The target is an excisionase family DNA-binding protein from Mycobacteriaceae.

Target sequence: MAKKPRTVQPGTYLSIPEVALLIGVTEFSVREMIKDGRLKAYCLGPRIVRLKRDEVESAWQPYGVAR

Starting antibody Fv, with heavy (HC) and light (LC) chains each numbered sequentially: VH: EVQLQQSGPELVKPGASVKISCKTSGYTFDLYSMYWVKQSLGKSLEWIGGNLPLVGATTYKQFFKGKATLTVDKSSSTAYMELRSLTSEDSAVYYCAREGDEDDSGLEFWGQGTSVTVSS VL: DIVMTQSQKFMSTSVGDRVSVTCKSSQNVGDRLAWYQQKPGQSPKALIYSASTRYSGVPDHFTGSGSGTDFTLTISNVQSADLAEYFCQQDKGDPGTFGGGTKLEIK

Predicted complex (target, then binder):
Amino acid sequence: MAKKPRTVQPGTYLSIPEVALLIGVTEFSVREMIKDGRLKAYCLGPRIVRLKRDEVESAWQPYGVAR
Amino acid sequence: EVQLQQSGPELVKPGASVKISCKTSGYTFDLYSMYWVKQSLGKSLEWIGGNLPLVGATTYKQFFKGKATLTVDKSSSTAYMELRSLTSEDSAVYYCAREGDEDDSGLEFWGQGTSVTVSS
Amino acid sequence: DIVMTQSQKFMSTSVGDRVSVTCKSSQNVGDRLAWYQQKPGQSPKALIYSASTRYSGVPDHFTGSGSGTDFTLTISNVQSADLAEYFCQQDKGDPGTFGGGTKLEIK
């Protein structure tokens, strides 16, 4: 049985589940985005991984723009 | 299927070191934390430390700083724990355990355990 | 470090009974509480996370409850296969400390 989702809270730092809810993806996808550098994460250890809300919101890129 | 396969039993002399491996399969190794747990005969489980390759984070319970060193090899999807300056108090079964897929979902997947026996 | 206390080290019960294993934390851990089952000679097996959520494949006669500092694992309609030691663990922070364990015996 899946864990009940948490509501996204206002704040500077978001957990992986909070980011997943904020941007409409799975926690797995957020972890993949951290791995490939699309999202920047900060940590206080292996259990405490946080992303800054403003950096997450700024990470979007326009669709179809050549790189 | 997620699998954690630990290296075999170790019989070692006091003062030596041992390096336990935890080879993983069935998932993307880098994305999830691996923890290490000690269980002495007839005793509870003791949290040793953990490593999350995703962000390069390692942490230790204070007692195990200087005793245990946690490393990973991403290319072989293998986690390691080295125990040094072994004494009889280090004799135990040691487990690797991976966190669950969801954040804060405990230690879902466990290795089979590695027995370390320190004898004089 | 957050201390996890399982006040009963041993519990005896009979097949068909309901038994409750308790766990108390020294600090508020919210719902960051897991339960594990360990049968003799085996690795721990994950039962419950987030205080009350069963892992996939865990029978529904295991029920977790509680929040904050007081937590309970309830085993309804106990079966002989439930003979094991049960451990709680908080995962709010590092170190993710374990309770001392409760050995369940079947009369």
């Amino acid at each position: 049985m899946a864990k009940k989702p948490r509501t996204v809270q206002p704040g500077t730092y978001l957990s992986i589940p909070e980011v997943a809810l904020l941007i409409g993806v799975t926690e797995f996808s957020v972890r993949e985005m951290i791995k490939d550098g699309r999202l920047k994460a900060y940590c206080l250890g292996p259990r405490i991984v946080r992303l800054k809300r403003d950096e997450v919101e700024s990470a979007w890129q326009p669709y179809g723009v050549a790189r | 299927e997620v699998q954690l396969q630990q290296s075999g039993p170790e019989l070692v002399k006091p003062g030596a070191s041992v390096k336990i491996s935890c080879k993983t399969s069935g998932y993307t190794f880098d994305l999830y934390s691996m923890y290490w747990v000690k269980q002495s005969l007839g005793k509870s489980l003791e949290w040793i430390g953990g490593n999350l390759p995703l962000v390069g984070a390692t942490t230790y319970k204070q007692f195990f700083k200087g005793k245990a060193t946690l490393t990973v090899d991403k290319s072989s999807s293998t986690a390691y724990m080295e125990l040094r300056s072994l004494t009889s108090e280090d004799s135990a079964v040691y487990y690797c355990a991976r966190e669950g897929d969801e954040d804060d979902s405990g230690l879902e997947f466990w290795g089979q355990g590695t027995s370390v026996t320190v004898s004089s | 470090d957050i201390v996890m206390t399982q006040s009963q080290k041993f519990m005896s019960t009979s097949v068909g009974d309901r038994v409750s294993v308790t766990c108390k934390s020294s600090q508020n851990v919210g719902d960051r509480l897991a339960w594990y089952q360990q049968k003799p000679g085996q690795s721990p097996k994950a039962l419950i996370y987030s205080a009350s959520t069963r892992y996939s494949g865990v029978p529904d006669h295991f029920t977790g409850s509680g929040s904050g500092t007081d937590f309970t694992l309830t085993i309804s309609n106990v079966q002989s296969a439930d003979l094991a030691e049960y451990f709680c663990q908080q995962d709010k922070g590092d170190p993710g400390t374990f309770g001392g364990g409760t050995k369940l015996e079947i009369k």

Every structure and binding outcome here is a computational prediction, not a measurement.

Is it correct to say that a variant with HC tyrosine 35 to phenylalanine, HC aspartate 103 to asparagine and LC aspartate 94 to threonine outperforms the starting design? No, it is predicted to underperform, so the start remains the working design. HC Asn103, in CDR-H3, keeps the aspartate's contacts with target Pro17 and Glu27, and HC Phe35 packs more closely on target Arg47. But LC Thr94, in CDR-L3, cannot make the old salt bridge to that arginine, which now has the positive LC Arg32 nearby. Lost charge pairing is a plausible cause, though the swaps are not separated.

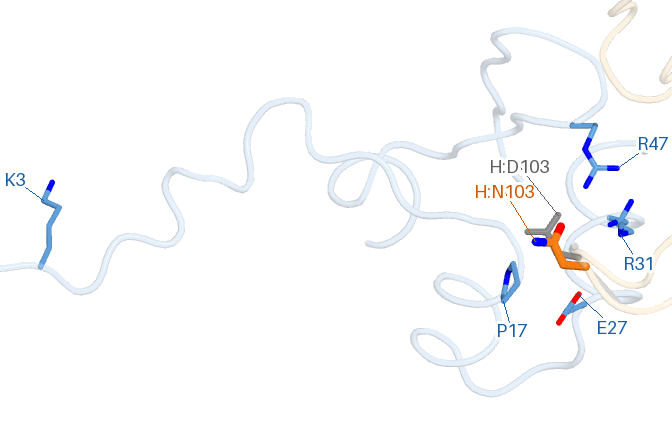
HC aspartate 103 to asparagine near target Pro17, Glu27 and Arg47, with the old side chain gray, the new one orange and target residues blue. Here and below, any dashes link polar atoms that lie close in one sampled model; some don't hold up in repeat predictions, and the text doesn't count them.

How does HC tyrosine 32 to leucine affect the favourability of binding? It goes down in the prediction. Leucine still rests on target Arg31, but its CDR-H1 neighbours lose hydrogen bonds, HC Leu31 to target Arg31 and HC Ser33 to the backbone of target Pro46. The salt bridge from HC Glu99 to target Arg31 also goes. The aromatic ring may help hold this arrangement together.

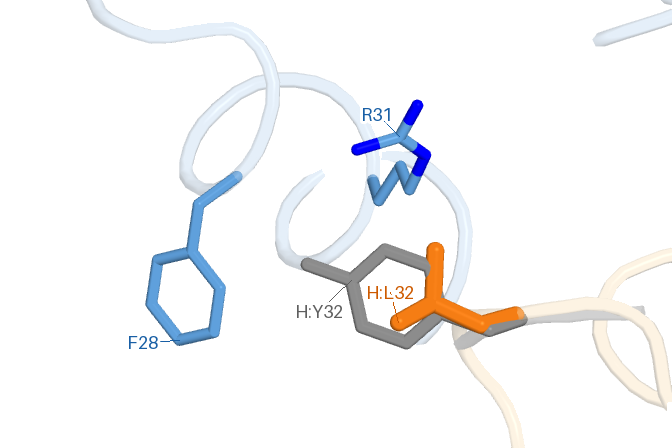
HC tyrosine 32 to leucine beside target Phe28 and Arg31.

Would you rate HC leucine 54 to aspartate, HC aspartate 104 to tryptophan and LC aspartate 91 to glutamate, together, as positive, negative or null for predicted affinity? Strongly negative, most likely. No reliable bound structure emerges. HC Leu54, in CDR-H2, had lain against target Arg31, Ile34 and Lys35, LC Asp91 had made a backbone hydrogen bond with target Arg47, and HC Asp104 had no consistent partner. Any of the swaps could contribute.

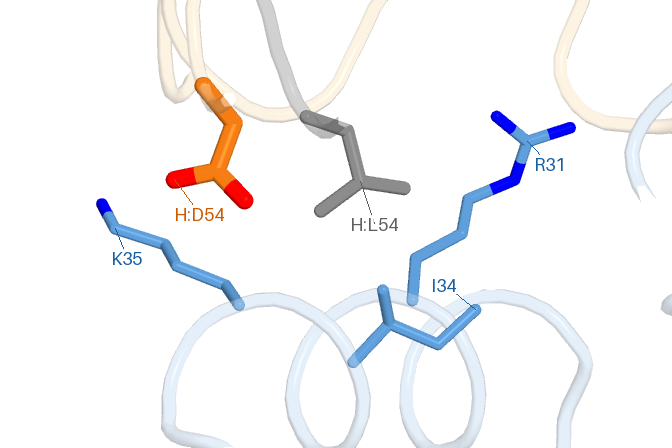
HC leucine 54 to aspartate, overlaid on the earlier design's pose, with target Arg31, Ile34 and Lys35.

Is HC leucine 54 to histidine, alone, deleterious to binding? Yes, it is predicted to be severely so, and again the binder cannot be placed with confidence. Target Ile34 and the hydrocarbon stems of Arg31 and Lys35 offer a greasy patch despite the charged tips. Both polar replacements fit the inference that this patch prefers an aliphatic side chain.

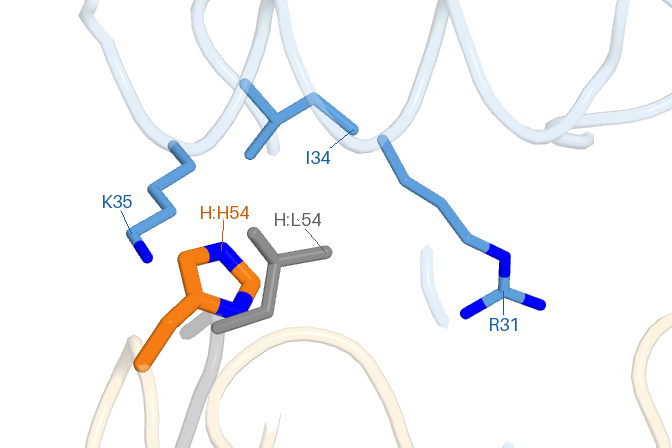
HC leucine 54 to histidine beside target Arg31, Ile34 and Lys35.

If a variant with HC tyrosine 32 to phenylalanine, LC arginine 32 to leucine and LC aspartate 91 to glycine were built, would it beat the working design? Probably not; it is predicted to fall short. HC Phe32 keeps target Arg31 and adds Phe28, LC Gly91 keeps the backbone bond, and LC position 32 has no regular contact either way. These contacts do not explain the decline.

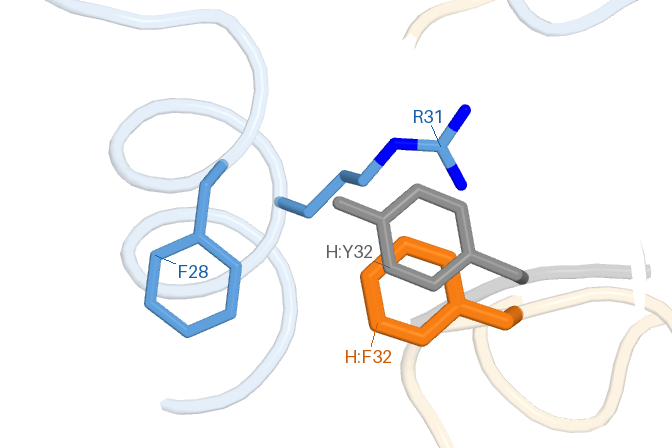
HC tyrosine 32 to phenylalanine with target Phe28 and Arg31.

May I ask whether HC aspartate 103 to leucine with LC glycine 96 to arginine is bad news for binding? Yes, the prediction says it is. HC Leu103 keeps target Pro17 but loses the backbone hydrogen bond to Glu27, and HC Ser33 loses its bond too. Where the glycine only grazed target Arg47, LC Arg96 brings a like charge close, which probably repels it.

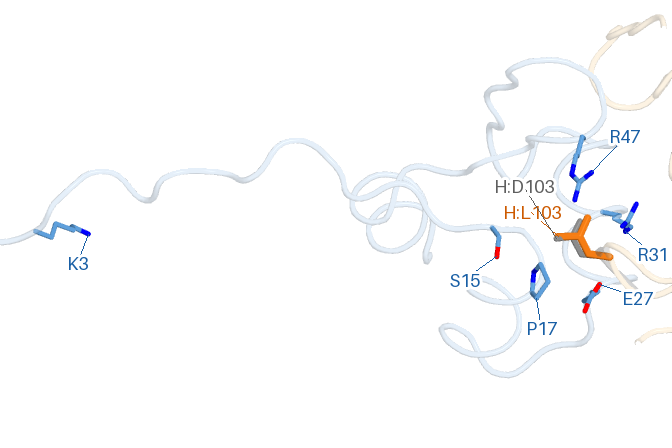
HC aspartate 103 to leucine near target Pro17, Glu27 and Arg47.

Is it correct that HC leucine 31 to isoleucine with HC glutamate 99 to threonine outperforms the working design? No, it is predicted to underperform, and its placement is uncertain. HC Leu31 had covered target Phe28, Arg31, Glu32 and Lys35 along one helix, while HC Glu99 paired with Arg31. Isoleucine branches nearer the backbone and threonine has no charge, so either could disturb that hold.

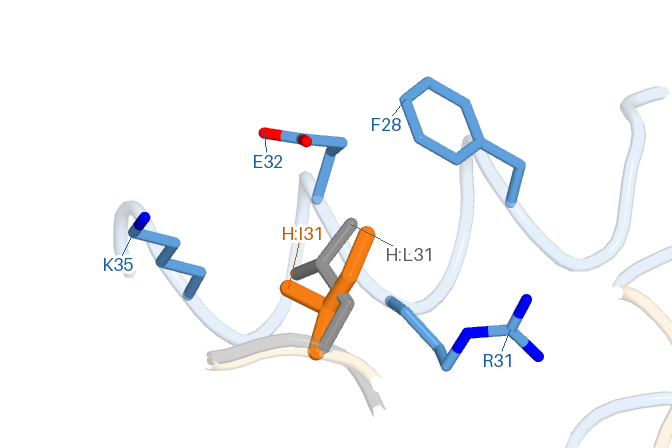
HC leucine 31 to isoleucine against target Phe28, Arg31, Glu32 and Lys35.

How does HC aspartate 103 to tyrosine affect the favourability of binding? It goes up in the prediction, and this becomes the working design. Tyrosine keeps the packing on target Pro17 and the backbone bond to Glu27, and adds hydrogen bonds to target Arg50 and the backbone of Arg47. Its long ring and hydroxyl tip apparently reach partners that shorter side chains miss.

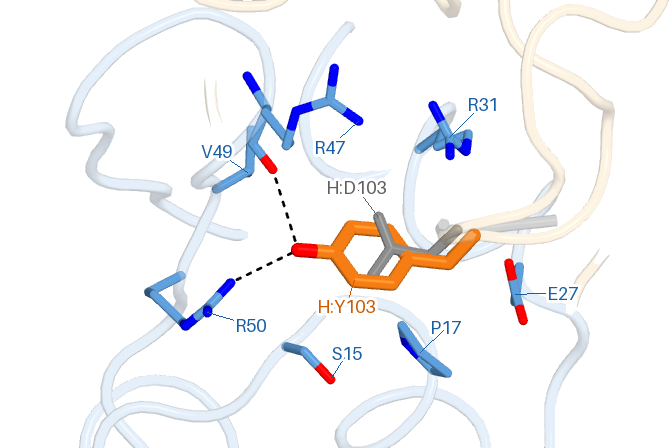
HC aspartate 103 to tyrosine among target Pro17, Glu27, Arg47 and Arg50.

Would you rate HC tyrosine 103 to glutamate with LC aspartate 91 to serine as positive, negative or null for predicted affinity? Negative, most likely. HC Glu103 still touches target Pro17 but makes none of the tyrosine's hydrogen bonds. LC Ser91 preserves its backbone bond, and HC Asp104 gains a salt bridge to target Arg47, which seems not to compensate.

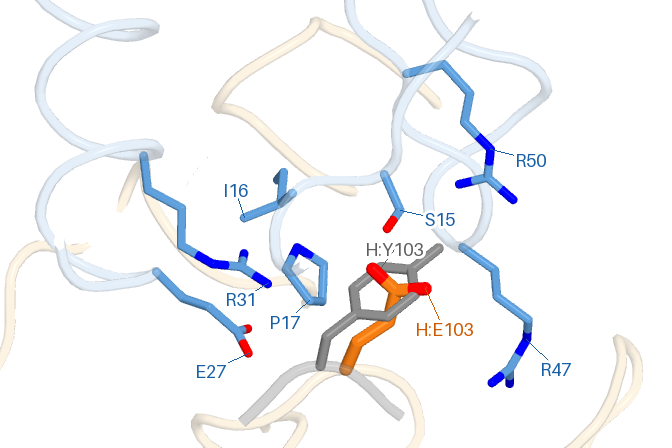
HC tyrosine 103 to glutamate with target Pro17, Glu27, Arg47 and Arg50.

Is HC threonine 58 to methionine with HC glutamate 102 to histidine deleterious to binding? No, it is predicted to be advantageous, and both swaps enter the working design. HC Glu102 hardly reached target Glu27, a like charge, whereas histidine packs against it and forms a hydrogen bond. HC position 58 only brushes target Pro46 either way, and HC Val55 loses target Val49. Histidine is the likelier contributor, though it is not tested alone.

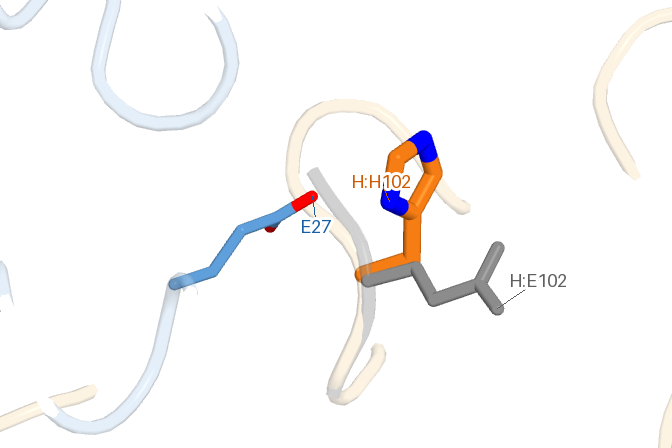
HC glutamate 102 to histidine beside target Glu27.

If a variant with HC tyrosine 35 to serine, HC leucine 52 to glutamine and LC aspartate 91 to phenylalanine were built, would it beat the working design? Probably not; it is expected to fall short. HC position 52, in CDR-H2, trades packing on target Pro46 for a hydrogen bond to the Arg47 backbone. HC Ser35 loses the tyrosine's faint contact with that loop, and LC Phe91 and HC Ser33 lose their bonds to it. Some new packing appears, but the rearrangement seems to cost more than it returns.

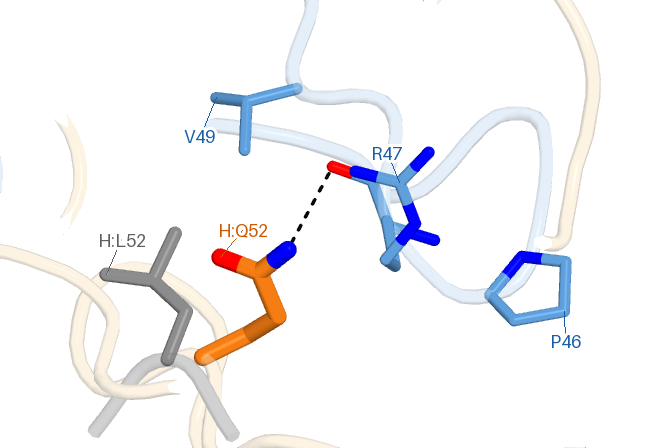
HC leucine 52 to glutamine with target Pro46, Arg47 and Val49.

May I ask whether HC leucine 52 to isoleucine, HC histidine 102 to lysine and LC aspartate 91 to leucine are bad news for binding? Yes, together they are predicted to be. HC Ile52 packs on target Arg47 instead of Pro46, HC Ser33 loses its bond, and LC Leu91 keeps its own. HC Lys102 scarcely meets target Glu27, so an opposite charge does not by itself reproduce the histidine's contact.

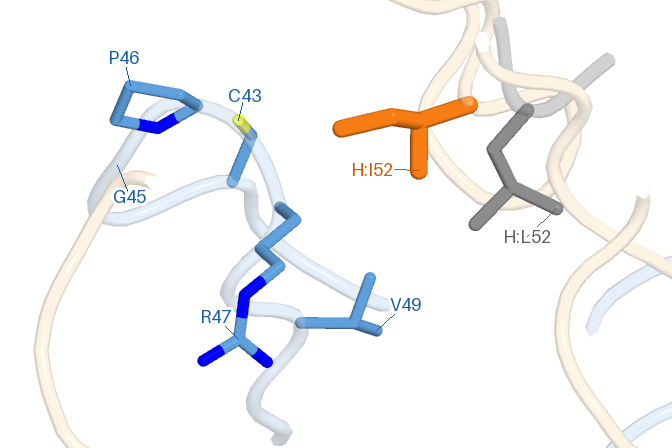
HC leucine 52 to isoleucine near target Cys43, Pro46 and Arg47.

Is it correct that HC leucine 52 to isoleucine alone outperforms the working design? No, it is predicted to underperform. Packing again moves from target Pro46 to Arg47, which HC Tyr35 also engages. HC Ser33 loses its bond, HC Ala57 leaves target Cys43 and Gly45, and HC Lys74 approaches the like-charged target Lys35. In this setting the losses appear to outweigh the gains.

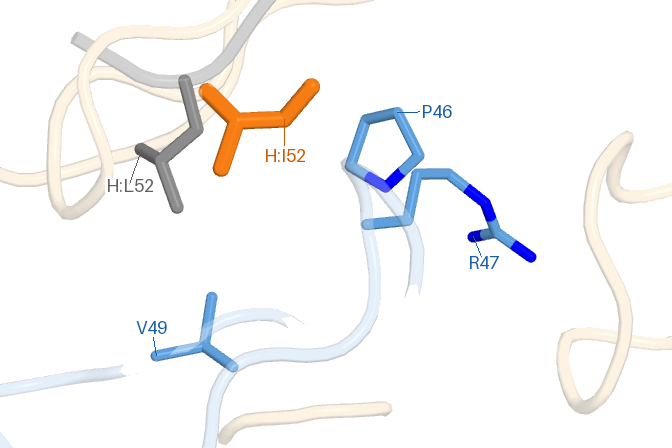
HC leucine 52 to isoleucine with target Pro46, Arg47 and Val49.

How does HC serine 33 to tyrosine affect the favourability of binding? It falls sharply in the prediction. The ring lies on target Pro46 and Arg47, replacing the serine's hydrogen bond to the Pro46 backbone. Meanwhile HC Leu52 loses target Pro46, HC Leu54 loses Arg31, and HC Ala57 loses Cys43. The bulk probably pries CDR-H2 away.

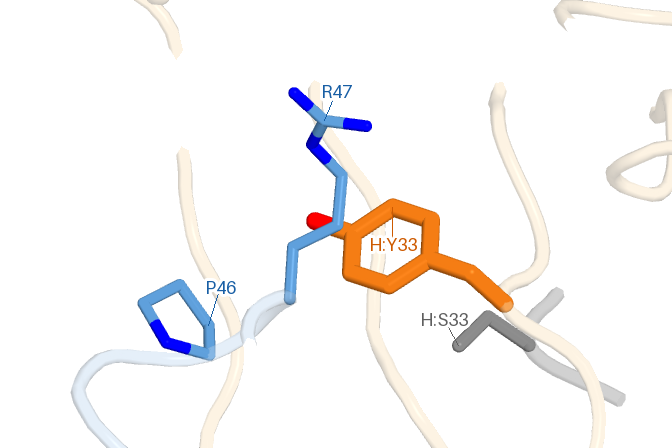
HC serine 33 to tyrosine against target Pro46 and Arg47.

Would you rate HC tyrosine 35 to proline, HC asparagine 51 to phenylalanine and HC aspartate 101 to tyrosine as positive, negative or null for predicted affinity? Strongly negative, most likely. HC Tyr101 gains target Phe28, where the aspartate had only marginal contacts, and HC position 51 stays at the edge of target Pro46. But HC Ser33 loses its bond and LC Asp94 its packing on target Arg47, which LC Arg32 approaches. Proline may also distort the strand at HC position 35.

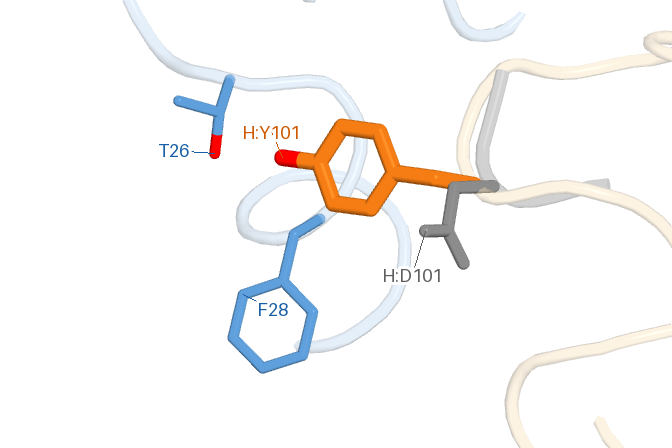
HC aspartate 101 to tyrosine near target Thr26 and Phe28.

Are HC glycine 50 to arginine, HC leucine 52 to glutamate and LC aspartate 91 to glycine deleterious to binding? Yes, severely in the prediction, which yields no dependable complex. Two charged side chains replace nonpolar residues next to target Pro46, possibly crowding it or burying charge. The LC swap also removes an acid near target Arg47.

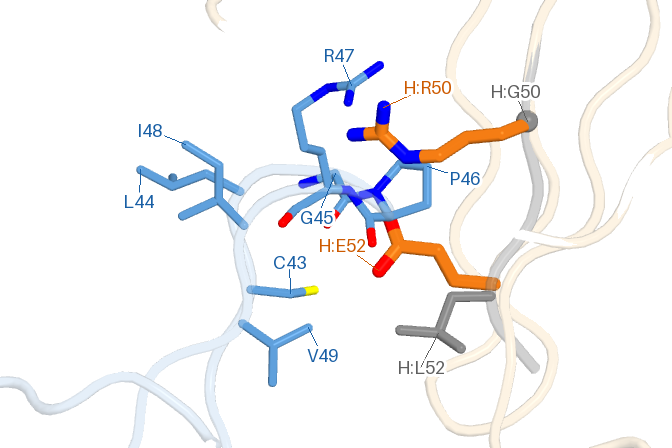
HC leucine 52 to glutamate and glycine 50 to arginine, overlaid on the earlier design's pose, beside target Cys43 through Val49.

If a variant with HC leucine 52 to isoleucine, HC methionine 58 to threonine and LC glycine 96 to serine were built, would it beat the working design? Most likely, yes; it is predicted to bind better, and all three swaps are kept. HC Ile52 again leaves target Pro46 for Arg47, joined now by HC Tyr35 and the framework's HC Trp47, although HC Ser33 loses its bond. Since isoleucine alone fares worse, one or both companions must matter. The contacts do not show how: HC Thr58 loses the methionine's faint touch on target Pro46, and LC Ser96, like the glycine, only skims Arg47.

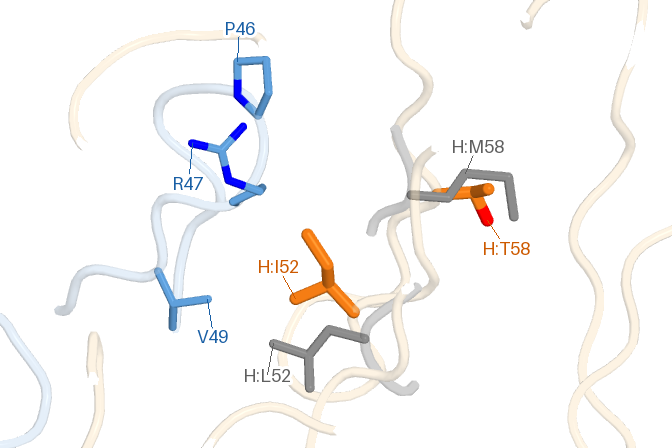
HC leucine 52 to isoleucine and methionine 58 to threonine near target Pro46, Arg47 and Val49.

This is the best design overall, confidently modelled and predicted to bind far better than the start, from which it differs by HC Ile52, His102 and Tyr103 and LC Ser96.

Final sequence: VH: EVQLQQSGPELVKPGASVKISCKTSGYTFDLYSMYWVKQSLGKSLEWIGGNIPLVGATTYKQFFKGKATLTVDKSSSTAYMELRSLTSEDSAVYYCAREGDHYDSGLEFWGQGTSVTVSS VL: DIVMTQSQKFMSTSVGDRVSVTCKSSQNVGDRLAWYQQKPGQSPKALIYSASTRYSGVPDHFTGSGSGTDFTLTISNVQSADLAEYFCQQDKGDPSTFGGGTKLEIK

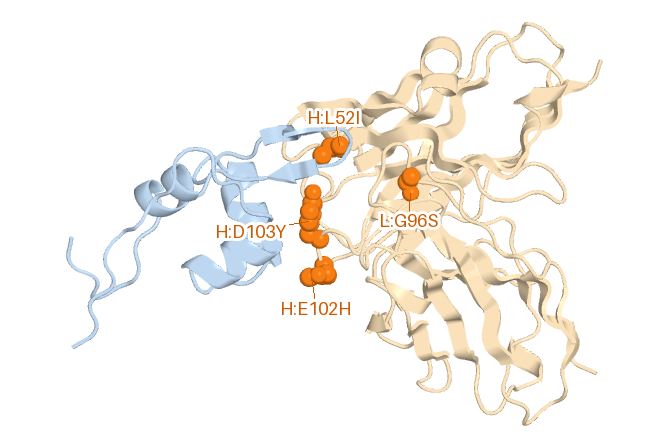
The final complex, with the target pale blue, the binder pale orange and side chains that differ from the start as orange spheres.

What, then, does this target want? On its helix bearing Arg31, Ile34 and Lys35, the predictions favor leucines at HC 31 and 54 and tyrosine at HC 32, with HC Asp30 and Glu99 supplying salt bridges. Around target Pro17 and Glu27 they favor HC His102 and Tyr103, rings that both pack and hydrogen bond, the tyrosine reaching the backbone of target Arg47 and Val49. Target Arg47 is best enclosed by HC Tyr35, Trp47 and Ile52 and paired with LC Asp91 and Asp94, while nonpolar HC Val55 covers the strands at target Tyr42, Cys43 and Val49. The isoleucine is favored only alongside HC Thr58 and LC Ser96.

The predictions disfavor polar residues at HC 54 and bulk at HC 33, where smallness seems to matter more than the hydrogen bond. With less certainty, because those swaps come in groups, they also disfavor polar residues at HC 52, losing the acids that pair with the target's arginines, and placing positive charge beside target Arg47.